# Fitting a helical minibinder to a CHRD domain

This site posed a problem of mixed chemistry: a largely hydrophobic helix lay beside loops offering aromatic rings, charges and backbone hydrogen-bonding groups. The target was a CHRD domain-containing protein from Cytophagales, possibly just one domain of it, and the binder had 67 residues.

Target sequence: MKKPMKRFLLLIAGVLMLGFVSSCKEEGPHKDDIVKFSAVINSTPTVPKATSSAQGTGVFEYNKTTRDLKYNITYQNITPTSVNIHMANPAYEAGPMVFALAQNPTGNQVQGTVKLNIEQQTALIVGLMYVNIPTAENIYGEIRGQILADKFEE

Starting binder: MSERAREIRERYRREMEEAAERGDINRAQKIHVAVAEDPELDDEDRREASRDIVAAWERHERRRERR

Predicted structure:
């Protein structure tokens, strides 16, 4: 003899448990805490304008929970005196340095991690931060690249 | 500043508040680019509009953190 009422109760309980599990997944600080950015670094956006064939790229991971910005910046055809992050408002102007990432670096790569405060996080998120790479010939910057979210063009 | 410029700045501010509410980073960056390129704003109004939208995002982030 089959007990249909117990069968329906088990189905109802299963649905409730599935709903509860779905709710819990939104509380995890996982994929939404990491935001990826990149920079295309060249002379075009420099202020004052520099003439250079140098090129670079930056890749960045920002953890909104820890406020750690992990960076990996590569470049070529340039002899940097330093590698830095600046911010400007509006983004197309020149602005103050907010992070000194390297002084007289060797090789063609600079990597590390910096911690942002709320103002710096806002500047990163809305696109006000840029990589700036000065040289002896271009003390205000030979190449520059805005730090933009990887899905910016979408 | 003209009345037209004030209306444009207020629209950008509201758009940025909506983007911040959703955590929409790509939208926030598009709004900032739109401000920087708006042909109806002069340089001073663009700078003020850029400050408006940055403040809007930051205000929302600070509210979120007080939880």
């Amino acid at each position: 003899m089959k007990k249909p009422m117990k069968r329906f109760l088990l189905l109802i309980a299963g649905v409730l448990m599935l709903g509860f599990v779905s709710s819990c997944k939104e509380e995890g600080p996982h994929k939404d805490d990491i935001v990826k950015f990149s920079a295309v670094i060249n002379s075009t956006p420099t202020v004052p304008k520099a003439t250079s064939s140098a090129q670079g790229t930056g890749v960045f991971e920002y953890n909104k929970t820890t406020r750690d910005l992990k960076y990996n910046i590569t470049y070529q055809n340039i002899t940097p005196t330093s590698v830095n992050i600046h911010m400007a408002n509006p983004a197309y102007e020149a602005g103050p340095m907010v992070f000194a990432l390297a002084q007289n670096p060797t090789g063609n790569q600079v990597q590390g991690t910096v911690k942002l405060n709320i103002e710096q996080q806002t500047a990163l998120i809305v696109g006000l931060m840029y990589v700036n790479i000065p040289t002896a010939e271009n003390i205000y910057g030979e190449i520059r690249g805005q730090i933009l979210a990887d899905k910016f063009e979408e | 500043m003209s009345e037209r410029a004030r209306e444009i700045r207020e629209r950008y501010r509201r758009e940025m508040e909506e983007a911040a509410e959703r955590g929409d980073i790509n939208r926030a960056q598009k709004i900032h680019v739109a401000v920087a390129e708006d042909p109806e704003l002069d340089d001073e109004d663009r700078r003020e509009a850029s400050r408006d939208i940055v403040a809007a995002w930051e205000r929302h982030e600070r509210r979120r953190e007080r939880r």

All structures and outcomes here were computed, and none was tested experimentally. Each mutant was built on the running best and compared with it. Substituted residues belong to the binder, and the partners they touched belong to the target.

## Binder helix 3 and the target helix

The first mutant had leucine in place of Glu58, which lay against target Ile118 and Thr122. The predicted outcome for target engagement was an improvement. Leucine kept both partners and added Glu119, which also formed a salt bridge with binder Arg62. Removing a carboxylate from this partly hydrophobic, partly acidic patch probably helped, and Leu58 was carried forward.

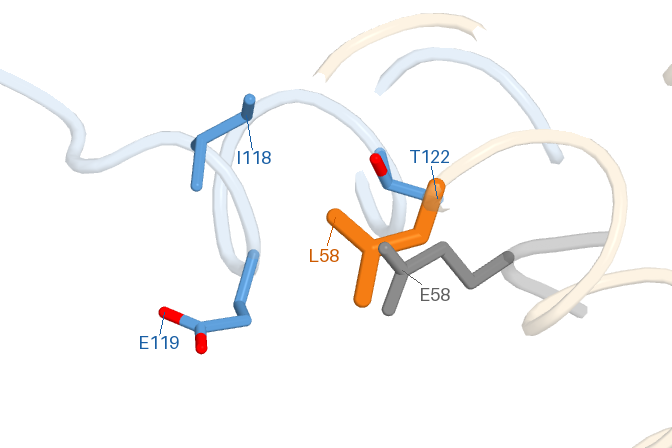
Leucine in place of Glu58 near Ile118, Glu119 and Thr122, with the old side chain gray, the new one orange and target residues blue. In every panel, a dashed line is a polar contact in that particular model; the description keeps to bonds found in a majority of the models.

Next came isoleucine in place of Glu37, which had no lasting contact, and proline in place of Glu61, which touched Ile118 and hydrogen-bonded to Gln121. The change seemed to hurt badly in the prediction. No reliable pose emerged. Proline may have disrupted helix 3, though the two effects were not separated.

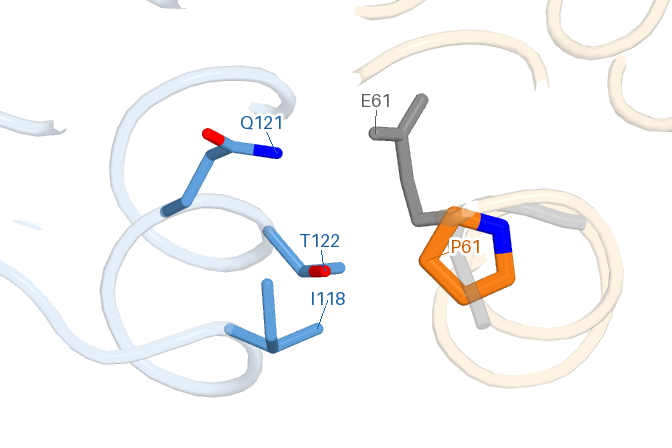
Proline in place of Glu61, with target Ile118, Gln121 and Thr122.

## Binder helix 2 and the target loops

Serine in place of Ala28, which grazed Val126, came with proline in place of Gln29, which hydrogen-bonded to the Ile125 and Ala149 backbone and packed among Val126, Gly127, Leu148 and Phe152. With both made, predicted binding was far poorer. Ser28 bonded to the Ile125 backbone, but Pro29 only skimmed the surface, plausibly costing more than serine supplied.

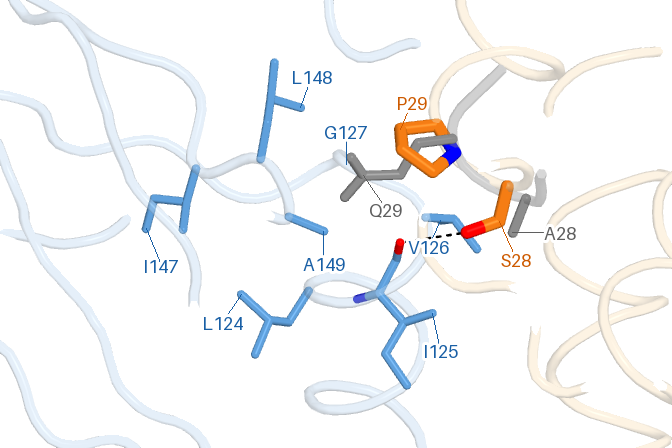
Proline in place of Gln29 and serine in place of Ala28, with target Ile125, Val126, Gly127 and Ala149.

Histidine went in place of Asn26, which rested on Lys151. The modelled interaction was essentially unaffected. Histidine added an Asp150 backbone hydrogen bond and reached Phe152, but binder Gln29 lost that ring, perhaps an even trade. Asn26 stayed.

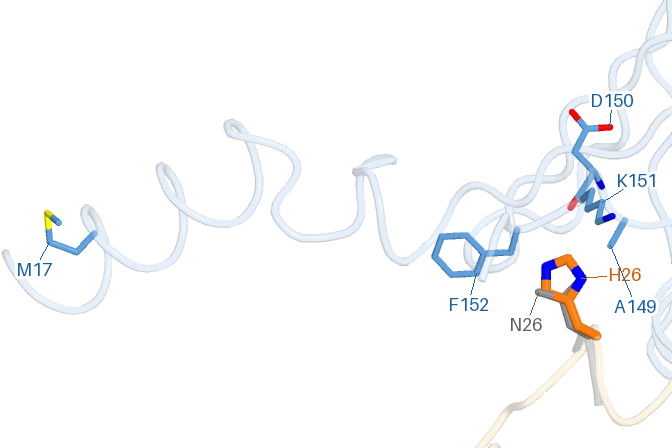
Histidine in place of Asn26, with target Asp150, Lys151 and Phe152.

Tryptophan in place of His32, which bonded to the Ala91 backbone and touched Leu128, was paired with methionine in place of Leu58, which touched Ile118, Glu119 and Thr122. The computed outcome was a large loss. Trp32 moved its hydrogen bond to the Val126 backbone and left Leu128, while Met58 lost Ile118. Either loss could have mattered.

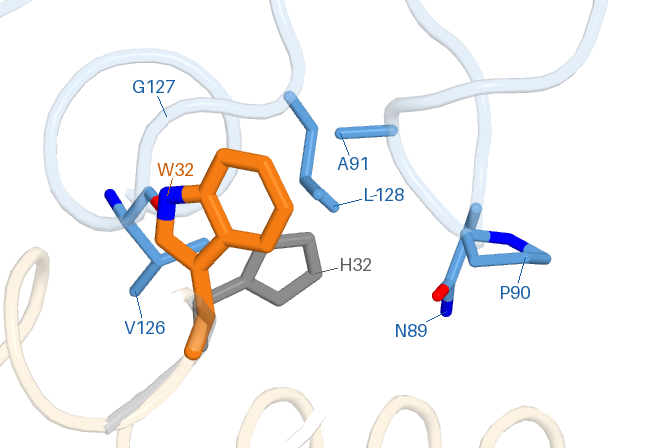
Tryptophan in place of His32, with target Ala91, Val126, Gly127 and Leu128.

## The surface around target Leu128

Another mutant put leucine in place of both Ile25, which packed against Val35 and Ile125, and Val54, which brushed Asn89, Thr122, Val126 and Leu128. The change seemed to hurt predicted binding severely. Leu54 settled on Thr122 and Leu128, but Leu25 lost Val35 and binder Arg62 lost Ile118. Altered shape at either position may have spoiled the fit.

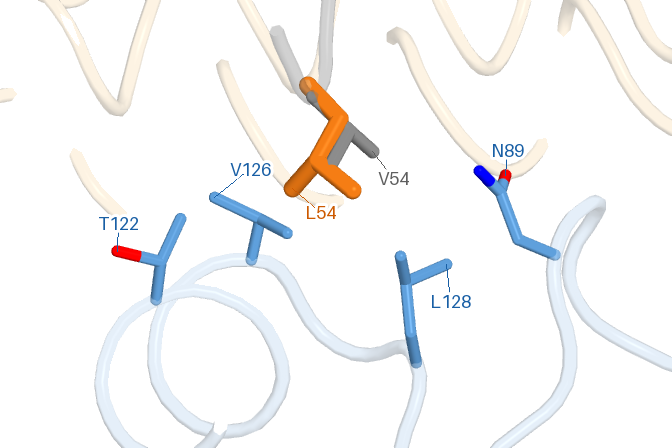
Leucine in place of Val54, with target Asn89, Thr122, Val126 and Leu128.

Glutamine was tried alone in place of His32, the partner of Ala91 and Leu128. Binding was predicted to be better. Glutamine lay against Val126 and Leu128 without the Ala91 hydrogen bond, suggesting that a slim, flexible side chain fitted better than a ring. Gln32 joined the running best.

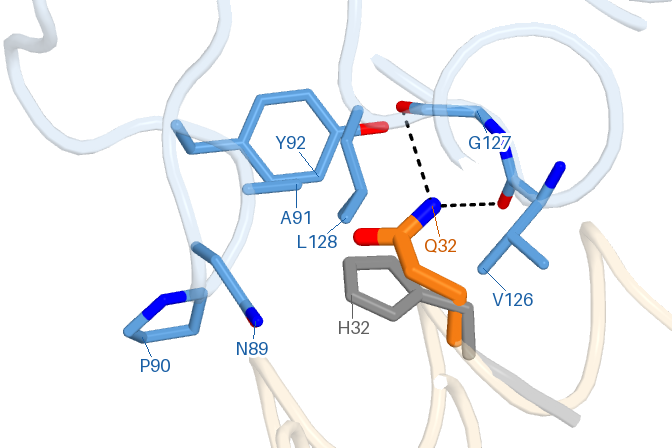
Glutamine in place of His32, with target Ala91, Val126 and Leu128.

Lysine in place of Val33, then without a stable partner, accompanied threonine in place of the loosely contacting Val54. The modelled interaction benefited. Lys33 reached Tyr92 and Phe152, and Thr54 packed against Leu128, although binder Ala36 lost Tyr92. Threonine's hydroxyl may have suited the neighborhood of Asn89, but neither substitution could be credited alone. Both were kept.

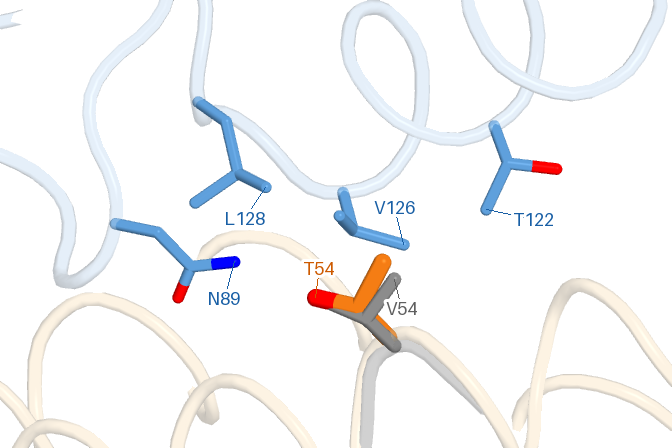
Threonine in place of Val54, with target Asn89, Thr122, Val126 and Leu128.

Valine went in place of Ala36, which only brushed Ala91 and Tyr92. The predicted outcome was no real change. Valine packed against Ala91 and binder Thr54 bonded to Asn89, but the binder's Lys33 left Tyr92 and its Thr54 left Leu128. Gains and losses apparently cancelled, and Ala36 remained.

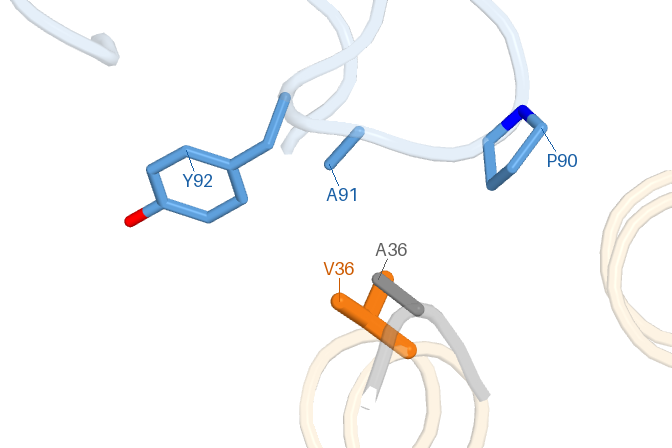
Valine in place of Ala36, with target Pro90, Ala91 and Tyr92.

## The surface around target Phe152

Leucine went in place of Gln29, which now hydrogen-bonded to the backbone of Leu124, Ile125 and Ala149 amid hydrophobic neighbors. The change seemed to hurt greatly in the model. Leucine shifted toward Val35 and Phe37, while binder Met16 lost Val126 and binder Gln32 lost Ala91 and Leu128. The missing amide had probably fixed the binder's position.

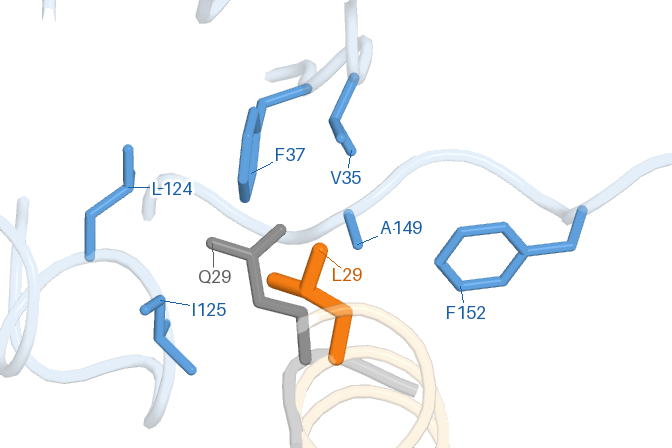
Leucine in place of Gln29, with the old binder laid onto the new pose near target Val35, Phe37, Ile125 and Ala149.

Alanine in place of Lys33 shortened the side chain lying against Tyr92 and Phe152. Expected binding was comparable. Alanine scarcely reached either ring, implying that those contacts contributed little. Lys33 was retained.

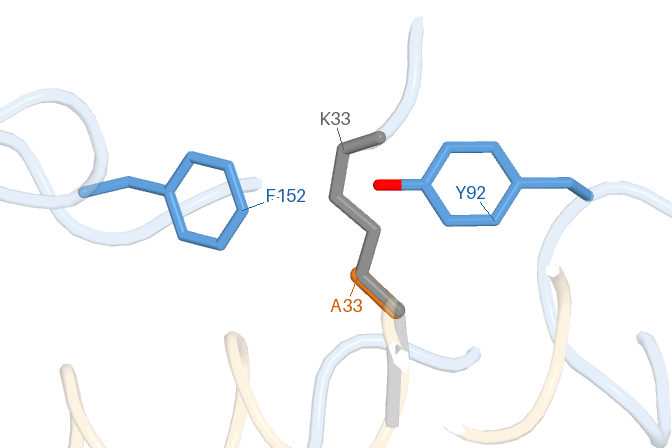
Alanine in place of Lys33, with target Tyr92 and Phe152.

Tryptophan in place of the backbone-bonding Gln29 came with glutamine in place of Ser50, which bonded to Asn89 and touched Pro90. The predicted interaction suffered heavily. No trustworthy pose remained, so crowding at either position was only a possible explanation.

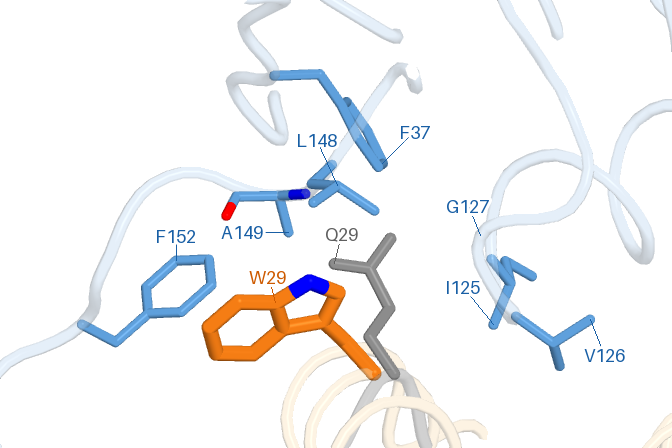
Tryptophan in place of Gln29, with target Ile125, Gly127, Ala149 and Phe152.

Methionine in place of Gln29, again replacing the backbone-bonding amide, was combined with asparagine in place of Arg64, which sat near the like-charged target Lys64. The computed outcome was a large loss. Asn64 found no regular partner, and methionine shifted toward Val35 and Phe37 as leucine had. Any relief of repulsion was presumably outweighed by the lost hydrogen bonds.

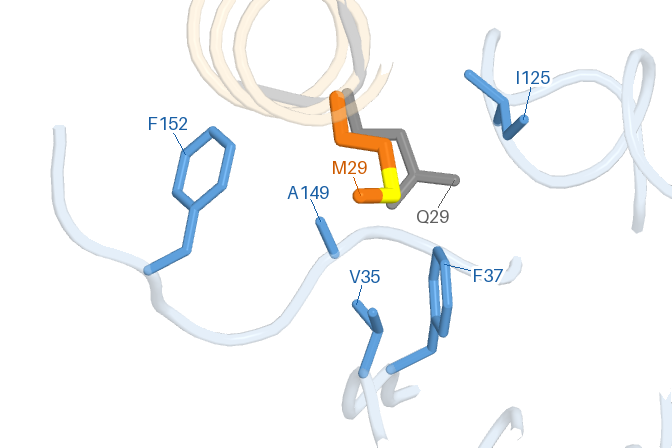
Methionine in place of Gln29, with the old binder laid onto the new pose near target Val35, Phe37, Ile125 and Ala149.

Phenylalanine in place of Lys33, the partner of Tyr92 and Phe152, came with valine in place of Glu65, which touched Ile118 and formed a salt bridge with Arg67. The change seemed to do nothing to predicted binding. Phe33 met Ala91, Gln146, Leu148 and Phe152, while Val65 gave up the salt bridge. The effects were either small or offsetting, and neither substitution was kept.

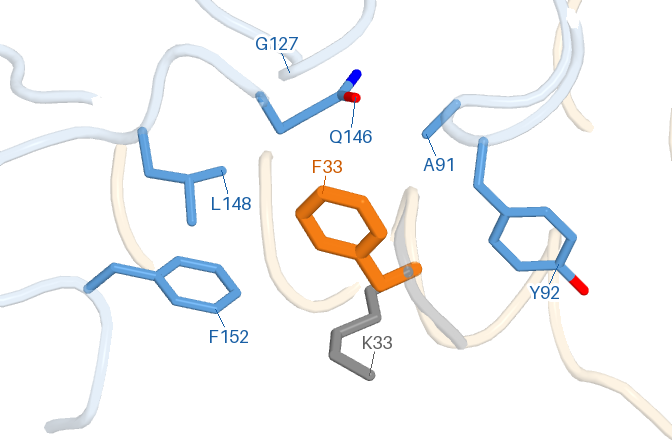
Phenylalanine in place of Lys33, with target Ala91, Gln146, Leu148 and Phe152.

Methionine in place of the backbone-bonding Gln29 was also paired with tryptophan in place of Ser50, the partner of Asn89 and Pro90. Predicted binding was much poorer. No dependable pose was found, and the missing amide left the effect of Trp50 unknown.

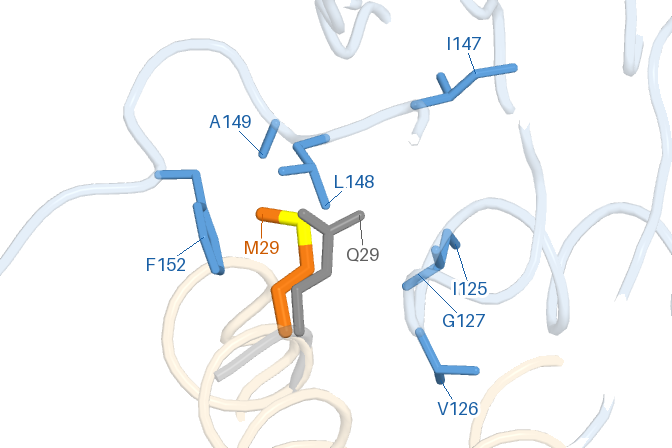
Methionine in place of Gln29, with the mutant laid onto the earlier design's pose near target Ile125, Ala149 and Phe152.

Methionine went in place of Lys33, beside Tyr92 and Phe152. The modelled interaction was largely unaffected. Methionine kept both rings and added Ala91 and Gly127, again suggesting a tolerant position. The running best stood.

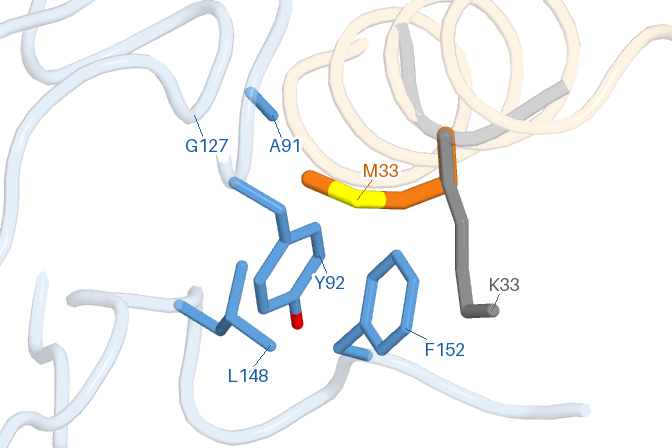
Methionine in place of Lys33, with target Ala91, Tyr92, Gly127 and Phe152.

## The loops at target Glu153 and Pro90

Alanine in place of Arg27, which had no persistent partner, accompanied arginine in place of Lys30, which touched Phe152 and Glu153. The predicted outcome was no appreciable change. Neither new residue held a contact, while binder Ala36 regained Tyr92. The Lys30 contacts looked dispensable, but the mutant was not adopted.

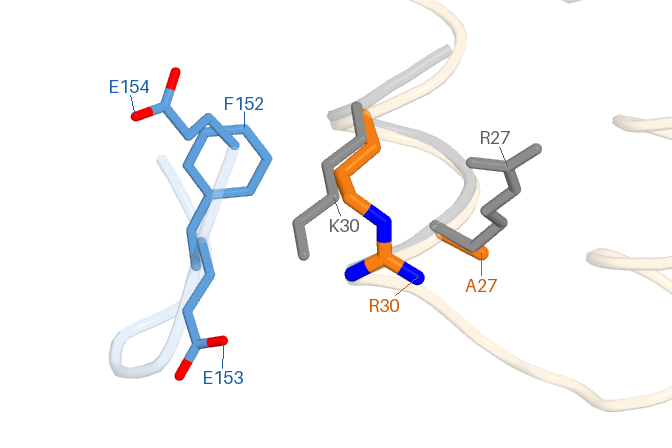
Arginine in place of Lys30 and alanine in place of Arg27, with target Phe152, Glu153 and Glu154.

Tyrosine in place of Arg47, which rested on Pro90, came with valine in place of Arg62, which formed a salt bridge with Glu119. The change seemed to make little difference in the prediction. Tyr47 touched Asn89 and Pro90, Val62 merely grazed Ile118, and binder Glu65 lost Ile118. Added packing may have balanced the lost salt bridge, and neither substitution was retained.

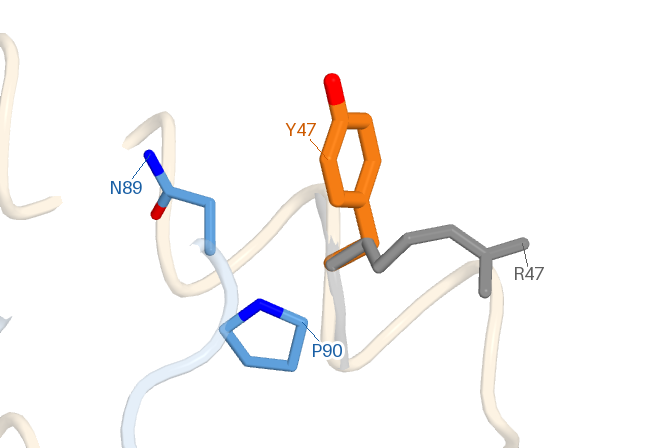
Tyrosine in place of Arg47, with target Asn89 and Pro90.

## The whole interface

The overall best carried Gln32, Lys33, Thr54 and Leu58. It was predicted to engage the target far better than the starting binder, with a confidently modelled interface.

Final binder: MSERAREIRERYRREMEEAAERGDINRAQKIQKAVAEDPELDDEDRREASRDITAAWLRHERRRERR

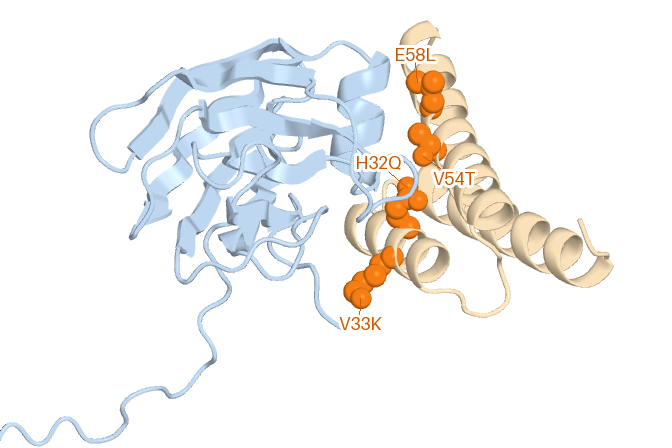
The final complex, with the target pale blue, the binder pale orange and side chains that differ from the start as orange spheres.

Above all, the predictions favored glutamine at binder position 29, hydrogen-bonding to the target backbone at Leu124, Ile125 and Ala149. Every mutant lacking it fared far worse, although only leucine was tried alone. They also favored leucine at 58 against target Ile118 and Thr122, and glutamine at 32 against target Val126 and Leu128. Thr54 and Lys33 helped as a pair, though position 33 accepted small, aromatic and flexible side chains.

The binder's Ile25 and Trp57 supplied hydrophobic packing, and its Ser50 and Glu61 supplied hydrogen bonds, but none was tested individually. Extra contacts at 26, 33 and 36 brought no predicted gain. The predictions argued against exchanging the amide at 29 for hydrophobic packing and, less certainly because those substitutions came in pairs, against proline in the contacting helices or larger side chains at 32, 50 and 54.